Mutational analysis of a minibinder against an Apple domain-containing protein

The starting design was a 66-residue minibinder, modelled with its first strand paired against a strand of an Apple domain-containing protein from unclassified Leptolyngbyaceae. All structures and outcomes described here came from prediction, not from laboratory measurement.

Target sequence, possibly one domain of the protein: MAILSFSLLATANPSFVIEFRTDRAGMDYNRFTVNSMEECLNACQRDSQCQAFTYVSPGYQPPDLNNQSPICWLKDGVPSAARRTGMISGVRQ

Starting binder: MDDDDDDYERLRLIITQLNGSTWRYELQLIYKNGTTTTITIDIDSDDLPPLSDDAEDLFRRFLRRL

A model of the two together, with the target as the first chain:
């Protein structure tokens, strides 16, 4: 008889916590252009390896990147948060 | 870029899967004086619902769903 975790039905933990104007630099395992923060969030949600993401609006990436489009950075850890205009970071719970 | 006003100390979006098809979105506006305003909506979806990268637009959309 398998023990089912009925507590998950009674009390749910957050899946993601998303902070606006927040960067989380480092621990990147993938990056790609997106059209919205939603695409970055969905990509992280669908990849079990992803623990956090940072979405960067056009023009806020370092000059060595082609950032005419928003860029999504997926992370396999949770870097420290820093307040940063033009960036949105999410953390899988 | 024109959203550099600091009326809010922090803006957070908390996303919780309540069951296999229902998601709770909590938009938190945290002010410097310690006051927090939370707008909560529940969305029936198998995937995370669409989100705007514009915080003001997202805030208005949450208000409309109340």

Binder Leu11, Leu13 and Ile15 formed backbone hydrogen bonds along the target from Phe20 to Ser15, while their side chains covered target Phe20, Ile18 and Leu41. In a binder loop, Leu51 rested on the target's helical Met37 and Glu38, and Asp53 on its Tyr55. Ala55, in the binder's helix, also met Phe20. Each variant was built on the running best and compared with it.

1. The predicted effect of R10M + P49K on binding was unfavorable. In the first strand, Arg10 had grazed target Glu19 and Arg21, whereas methionine only brushed Arg83. Loop position 49 stayed marginal to target Glu38, and binder Tyr8 gained a hydrogen bond to Arg21. Losing a positive charge near Glu19 may have mattered, but the starting design was kept without either mutation being tested alone.

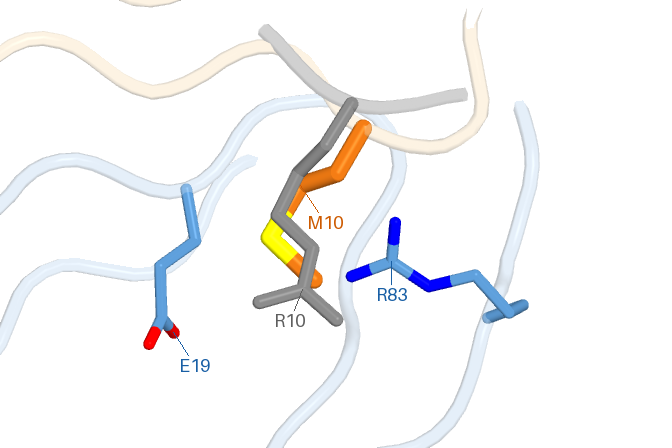
R10M with target Glu19 and Arg83, the old side chain in gray, the new in orange and target residues in blue. Here and below, any dashes link polar atoms that lie close in one sampled model; the text counts only contacts that most of the models share.

2. On taking on L11E + I15K + L48P + D53T, the binder was expected to engage the target better, and this variant became the running best. Glu11 kept leucine's backbone pairing and packing with target Phe20 and added a salt bridge to Arg21. Lys15 gave up target Ile18 but hydrogen-bonded to Gln45. Thr53 extended the loop's packing from target Tyr55 to Ile88, while position 48 remained peripheral. Any of these could have contributed.

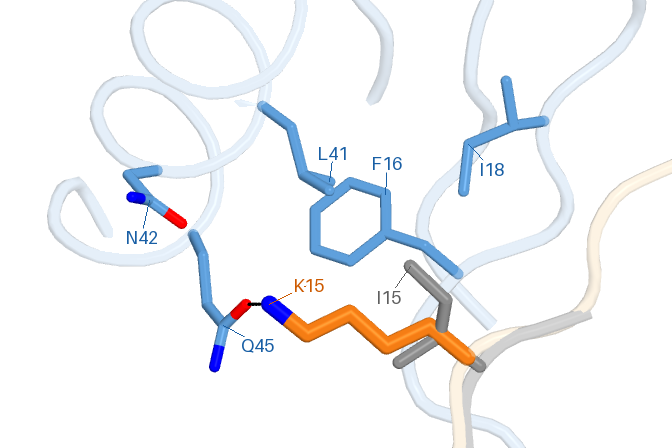
I15K with target Phe16, Ile18, Leu41 and Gln45.

3. The binder was altered by T16I + W23N, and its predicted grip loosened sharply, leaving no reliable pose. Thr16 had lain against target Ala12 and Pro14, and second-strand Trp23 against Gln45. Removing the large aromatic ring may have cost both packing and fold stability, although the mutations were not separated.

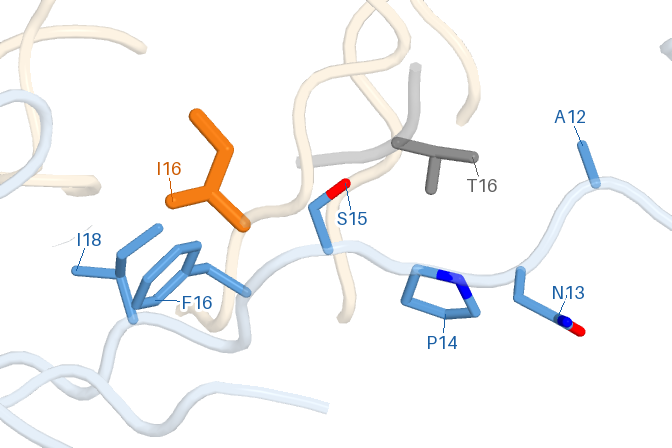
T16I laid onto the earlier pose, with target Ala12, Pro14 and Ser15.

4. With R12I applied, predicted binding was enhanced, and the mutation was carried forward. Arg12 had only skimmed the target strand, whereas isoleucine packed against its Glu19, and neighboring binder Glu11 gained a salt bridge to Arg83. A β-branched residue favors strand geometry and may have steadied the pairing.

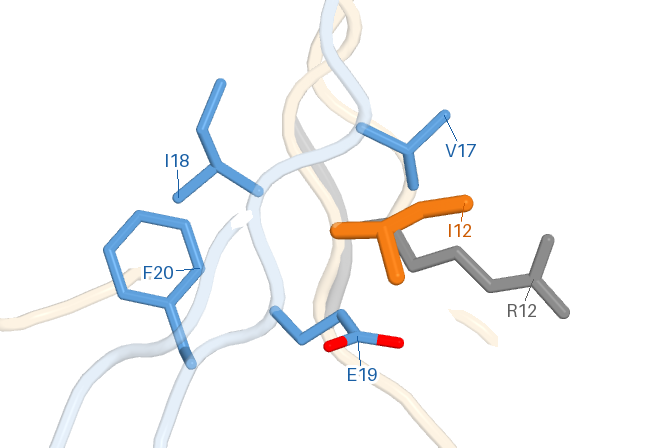
R12I with target Val17, Ile18, Glu19 and Phe20.

5. The change D6G + E11D + K15M + Q17K gave a looser modelled hold. Asp11 retained glutamate's contacts, Met15 exchanged the hydrogen bond to target Gln45 for packing on Ile18 and Leu41, and positions 6 and 17 contributed little before or after. Binder Arg10 lost a salt bridge it had by then formed with target Glu19, a possible cause that could not be traced to one mutation.

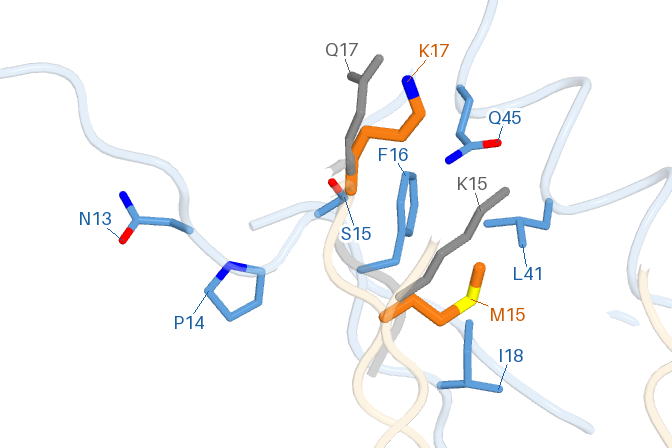
K15M and Q17K with target Ser15, Ile18, Leu41 and Gln45.

6. The computed effect of I14T on binding was unfavorable. Threonine packed on target Pro14 and Val17, although isoleucine had only lightly touched Phe16 and Val17, so the contacts did not explain the result. A polar hydroxyl may have suited this nonpolar patch poorly.

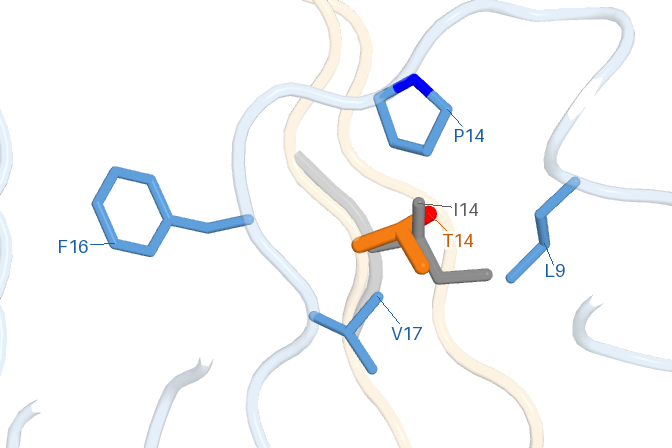
I14T, with the old binder laid onto the new pose, beside target Pro14, Phe16 and Val17.

7. When the binder took on L51I, its predicted engagement was preserved, and the running best stood. Both isomers packed on target Met37 and Glu38. Binder Lys15 lost its hydrogen bond to Gln45 without evident cost, suggesting that this bond was dispensable.

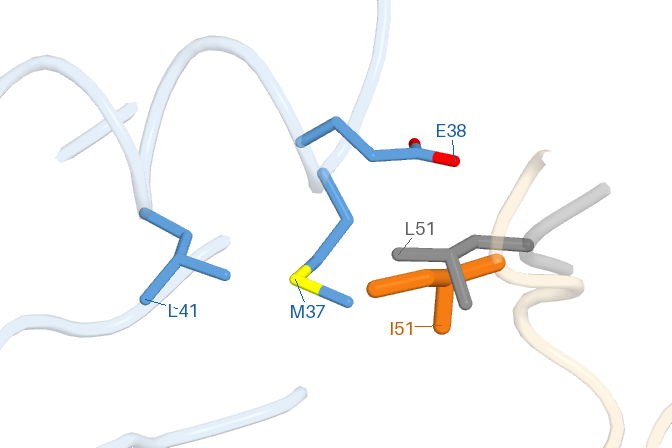
L51I with target Met37, Glu38 and Leu41.

8. Altering the binder by K15L + T53D left its modelled grip about as it was, and neither mutation was adopted. Leu15 traded the bond to target Gln45 for packing on Phe16 and Leu41 and backbone pairing with Ser15. Asp53 lost target Ile88 but hydrogen-bonded to Tyr55 and the Met37 backbone, while binder Leu13 left Phe20. Gains and losses plausibly cancelled.

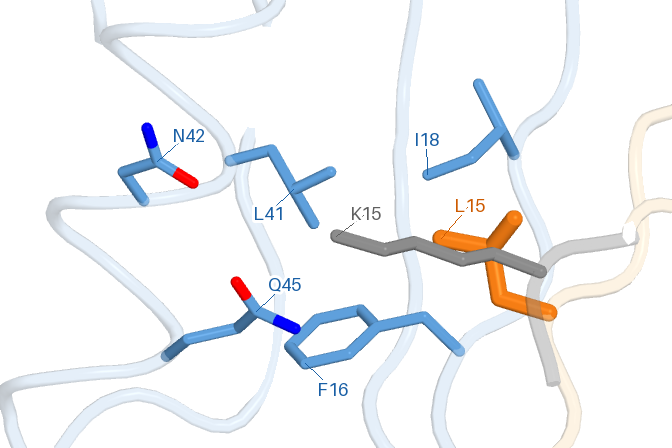
K15L with target Phe16, Leu41 and Gln45.

9. With W23L + T53W applied, predicted binding was greatly reduced, and no dependable pose emerged. Trp23 had only grazed target Gln45, so any role it played was probably within the binder's fold. Alternatively, tryptophan may have been too bulky for the site that Thr53 occupied against target Tyr55 and Ile88.

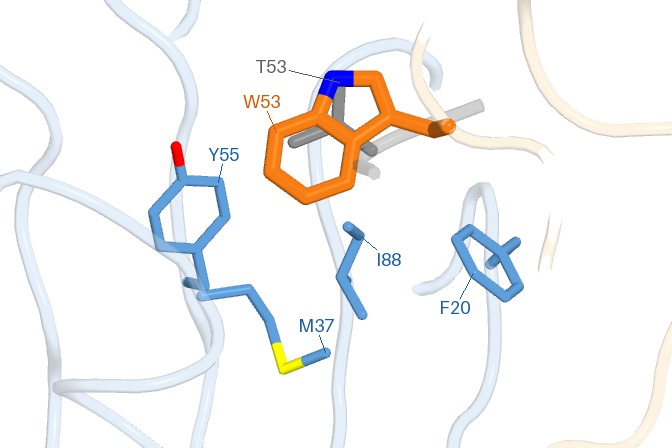
T53W with target Phe20, Met37, Tyr55 and Ile88.

10. The change D5E + L58M tightened the predicted hold, and both mutations entered the running best. Loop position 5 lost its faint contact with target Arg21. In the helix, Met58 packed on target Phe20, which leucine had scarcely reached, and binder Leu27 replaced Leu13 against that ring. Flexible methionine may have enclosed the ring better, although its effect was not isolated.

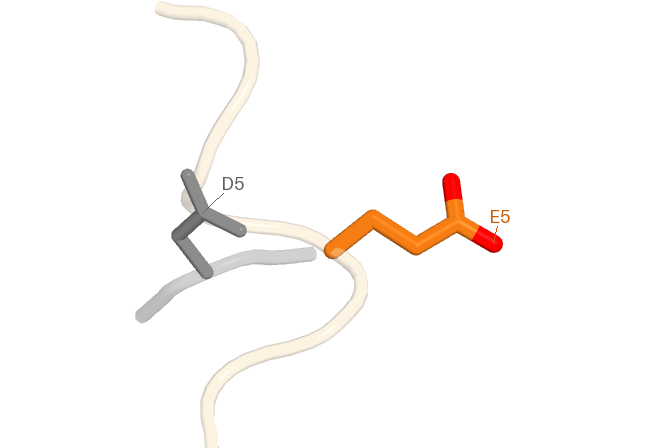
D5E, with the old binder laid onto the new pose and no target residue near enough to draw.

11. The modelled effect of K15L + L51I on binding was unfavorable. Leu15 exchanged the bond to target Gln45 for Ile18 packing and Ser15 pairing. Ile51 packed on target Met37 instead of Glu38, to which its backbone now hydrogen-bonded. Binder Leu13 regained Phe20, but Met58 lost it and Pro49 left Glu38. Each mutation had appeared in a neutral variant, so the combination or the new background was presumably responsible.

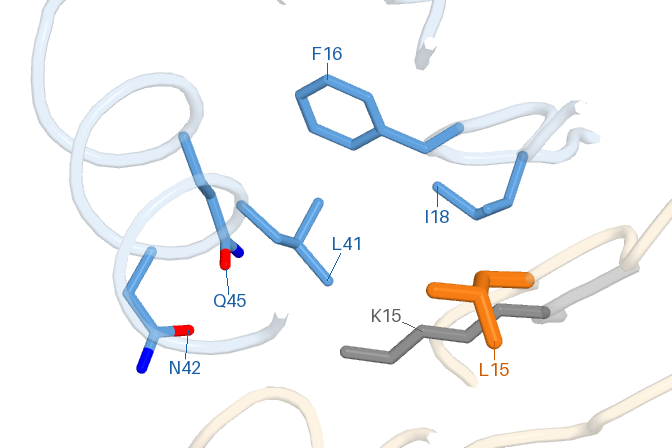
K15L with target Phe16, Ile18 and Gln45.

12. On taking on Y8N + E9D + R10K + L13P, the binder was expected to engage far more weakly and had no credible pose. Tyr8 and Glu9 had lain by target Arg83, Arg10 had bridged to Glu19, and Leu13 had paired with Ile18. Proline lacks the amide hydrogen used in strand pairing, making L13P a likely but unproven cause.

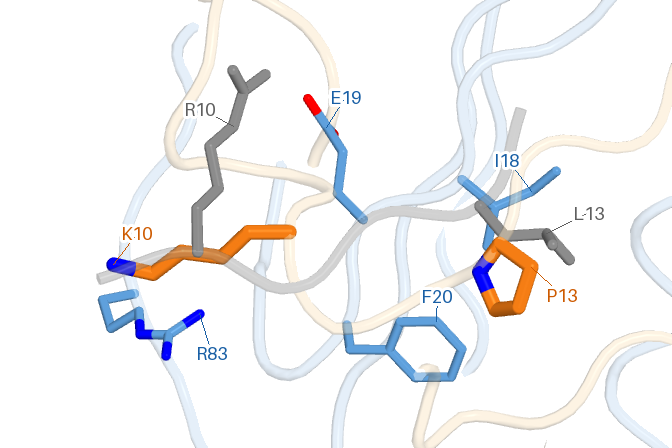
L13P and R10K laid onto the earlier pose, with target Ile18, Glu19 and Arg83.

13. The binder was altered by I12K + K15H + L27I + L51P, and its predicted grip was much loosened, with its placement left uncertain. The replaced residues had met target Val17 and Glu19 (Ile12), Phe16 and Gln45 (Lys15), Phe20 (Leu27) and Glu38 (Leu51). Lys12 restored a long cationic side chain where isoleucine had outperformed arginine, but so broad a change allowed no attribution.

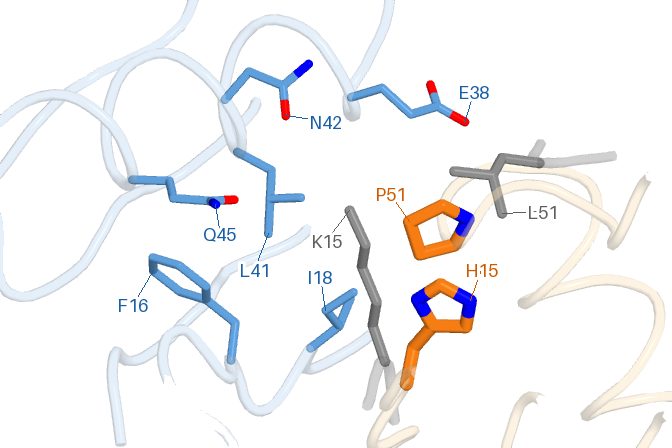
K15H and L51P with target Phe16, Glu38 and Gln45.

14. With I12V applied, predicted binding was maintained, and Ile12 was kept. Valine merely brushed the target strand, where isoleucine had packed on Val17 and Glu19. This suggested that β-branching mattered more here than the extent of contact.

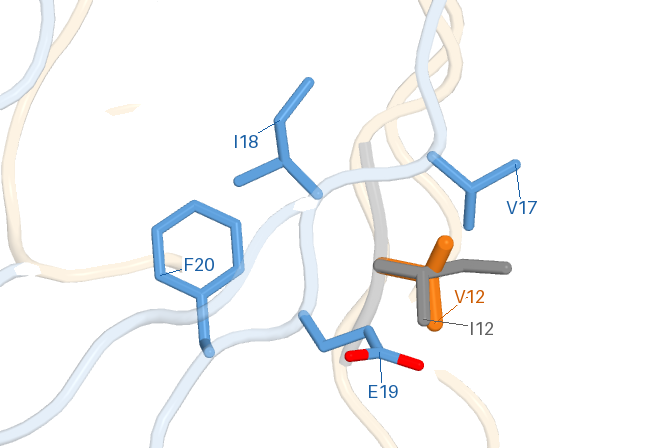
I12V with target Val17, Ile18, Glu19 and Phe20.

15. The change R10P + E11M + S52T + A55I made the computed hold far looser and left the pose unresolved. It removed the charges that had bridged to target Glu19, Arg21 and Arg83, and placed proline in the pairing strand. It also enlarged Ser52 and Ala55 beside target Phe20, so crowding was another possible cause.

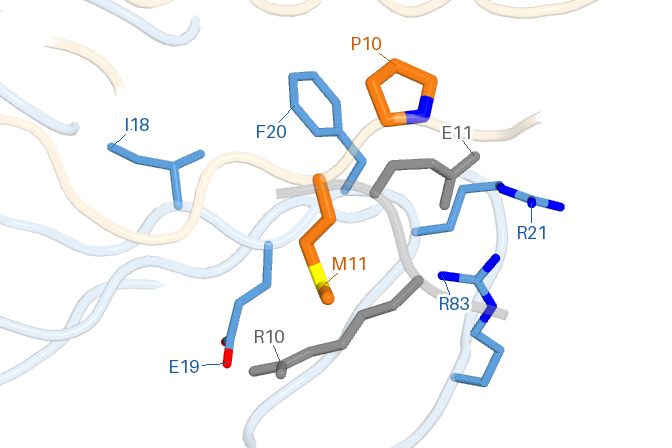
E11M and R10P laid onto the earlier pose, with target Glu19, Phe20, Arg21 and Arg83.

16. The predicted effect of L27E on binding was strongly unfavorable, and no convincing pose remained. Leu27, in the second strand, had packed on target Phe20. A carboxylate in this hydrophobic cluster would be costly to bury and might also have destabilized the binder.

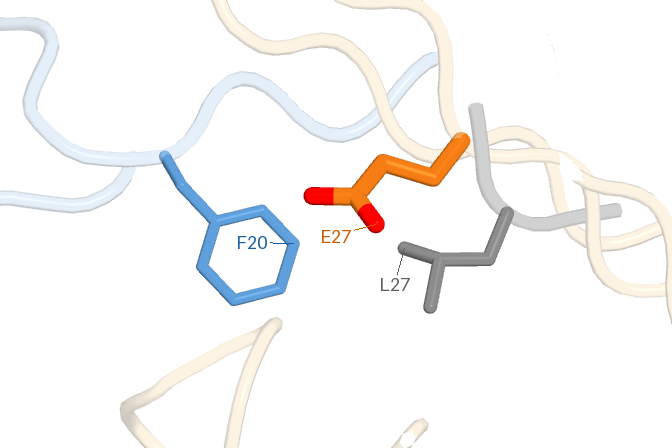
L27E with target Phe20.

17. When the binder took on E11D, its predicted engagement was severely impaired and it lacked a settled pose. Glu11 had paired with and packed on target Phe20 while bridging to Arg21 and Arg83. Aspartate is shorter and a poorer strand former. It had made the same contacts in variant 5, which also fared worse, so the cause may have been a less stable strand more than insufficient reach.

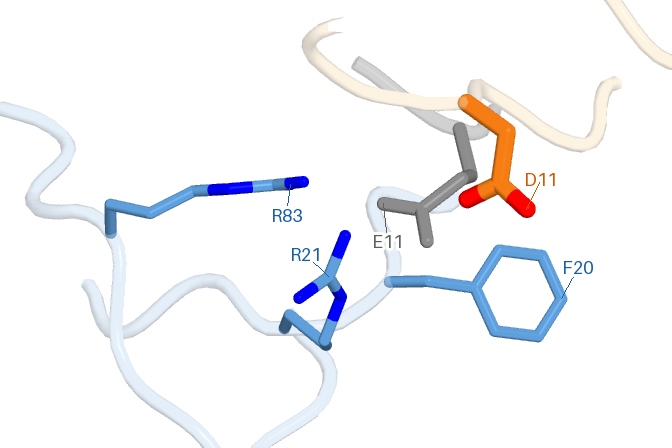
E11D laid onto the earlier pose, with target Phe20, Arg21 and Arg83.

The best design overall was variant 10, carrying D5E + L11E + R12I + I15K + L48P + D53T + L58M. Its interface was modelled with confidence, and its predicted binding was far better than that of the starting design.

Final binder: MDDDEDDYEREILIKTQLNGSTWRYELQLIYKNGTTTTITIDIDSDDPPPLSTDAEDMFRRFLRRL

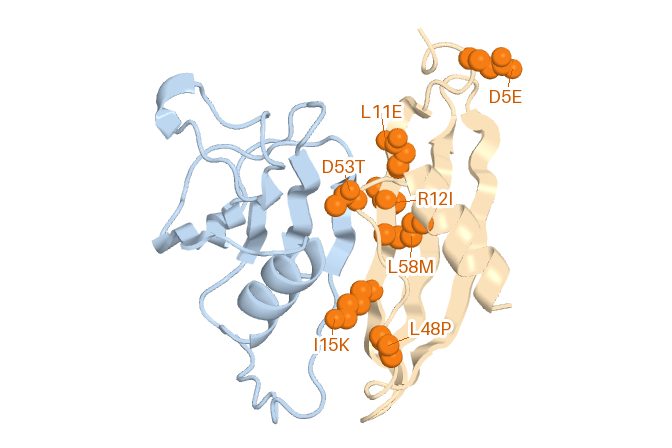
The final complex, with the target pale blue, the binder pale orange and side chains differing from the start as orange spheres.

For this target, the predictions favored a binder strand whose positions 11, 13 and 15 paired with target Phe20, Ile18 and Phe16. Along it, they favored glutamate at 11 toward Arg21 and Arg83, isoleucine or valine at 12, leucine at 13, isoleucine over threonine at 14 and, less certainly, arginine at 10 toward Glu19. Target Phe20 was best surrounded by nonpolar binder residues, namely Leu27, Ala55 and Met58. Binder Lys15 and the loop residues Leu51 and Thr53, which met target Gln45, Glu38 and Tyr55 respectively, tolerated some substitutions, depending on context.

The clearest things to avoid were aspartate at 11 and glutamate at 27. Proline in the pairing strand, loss of Trp23 and added bulk at 53 or 55 also appeared disfavored, although each was seen only alongside other mutations.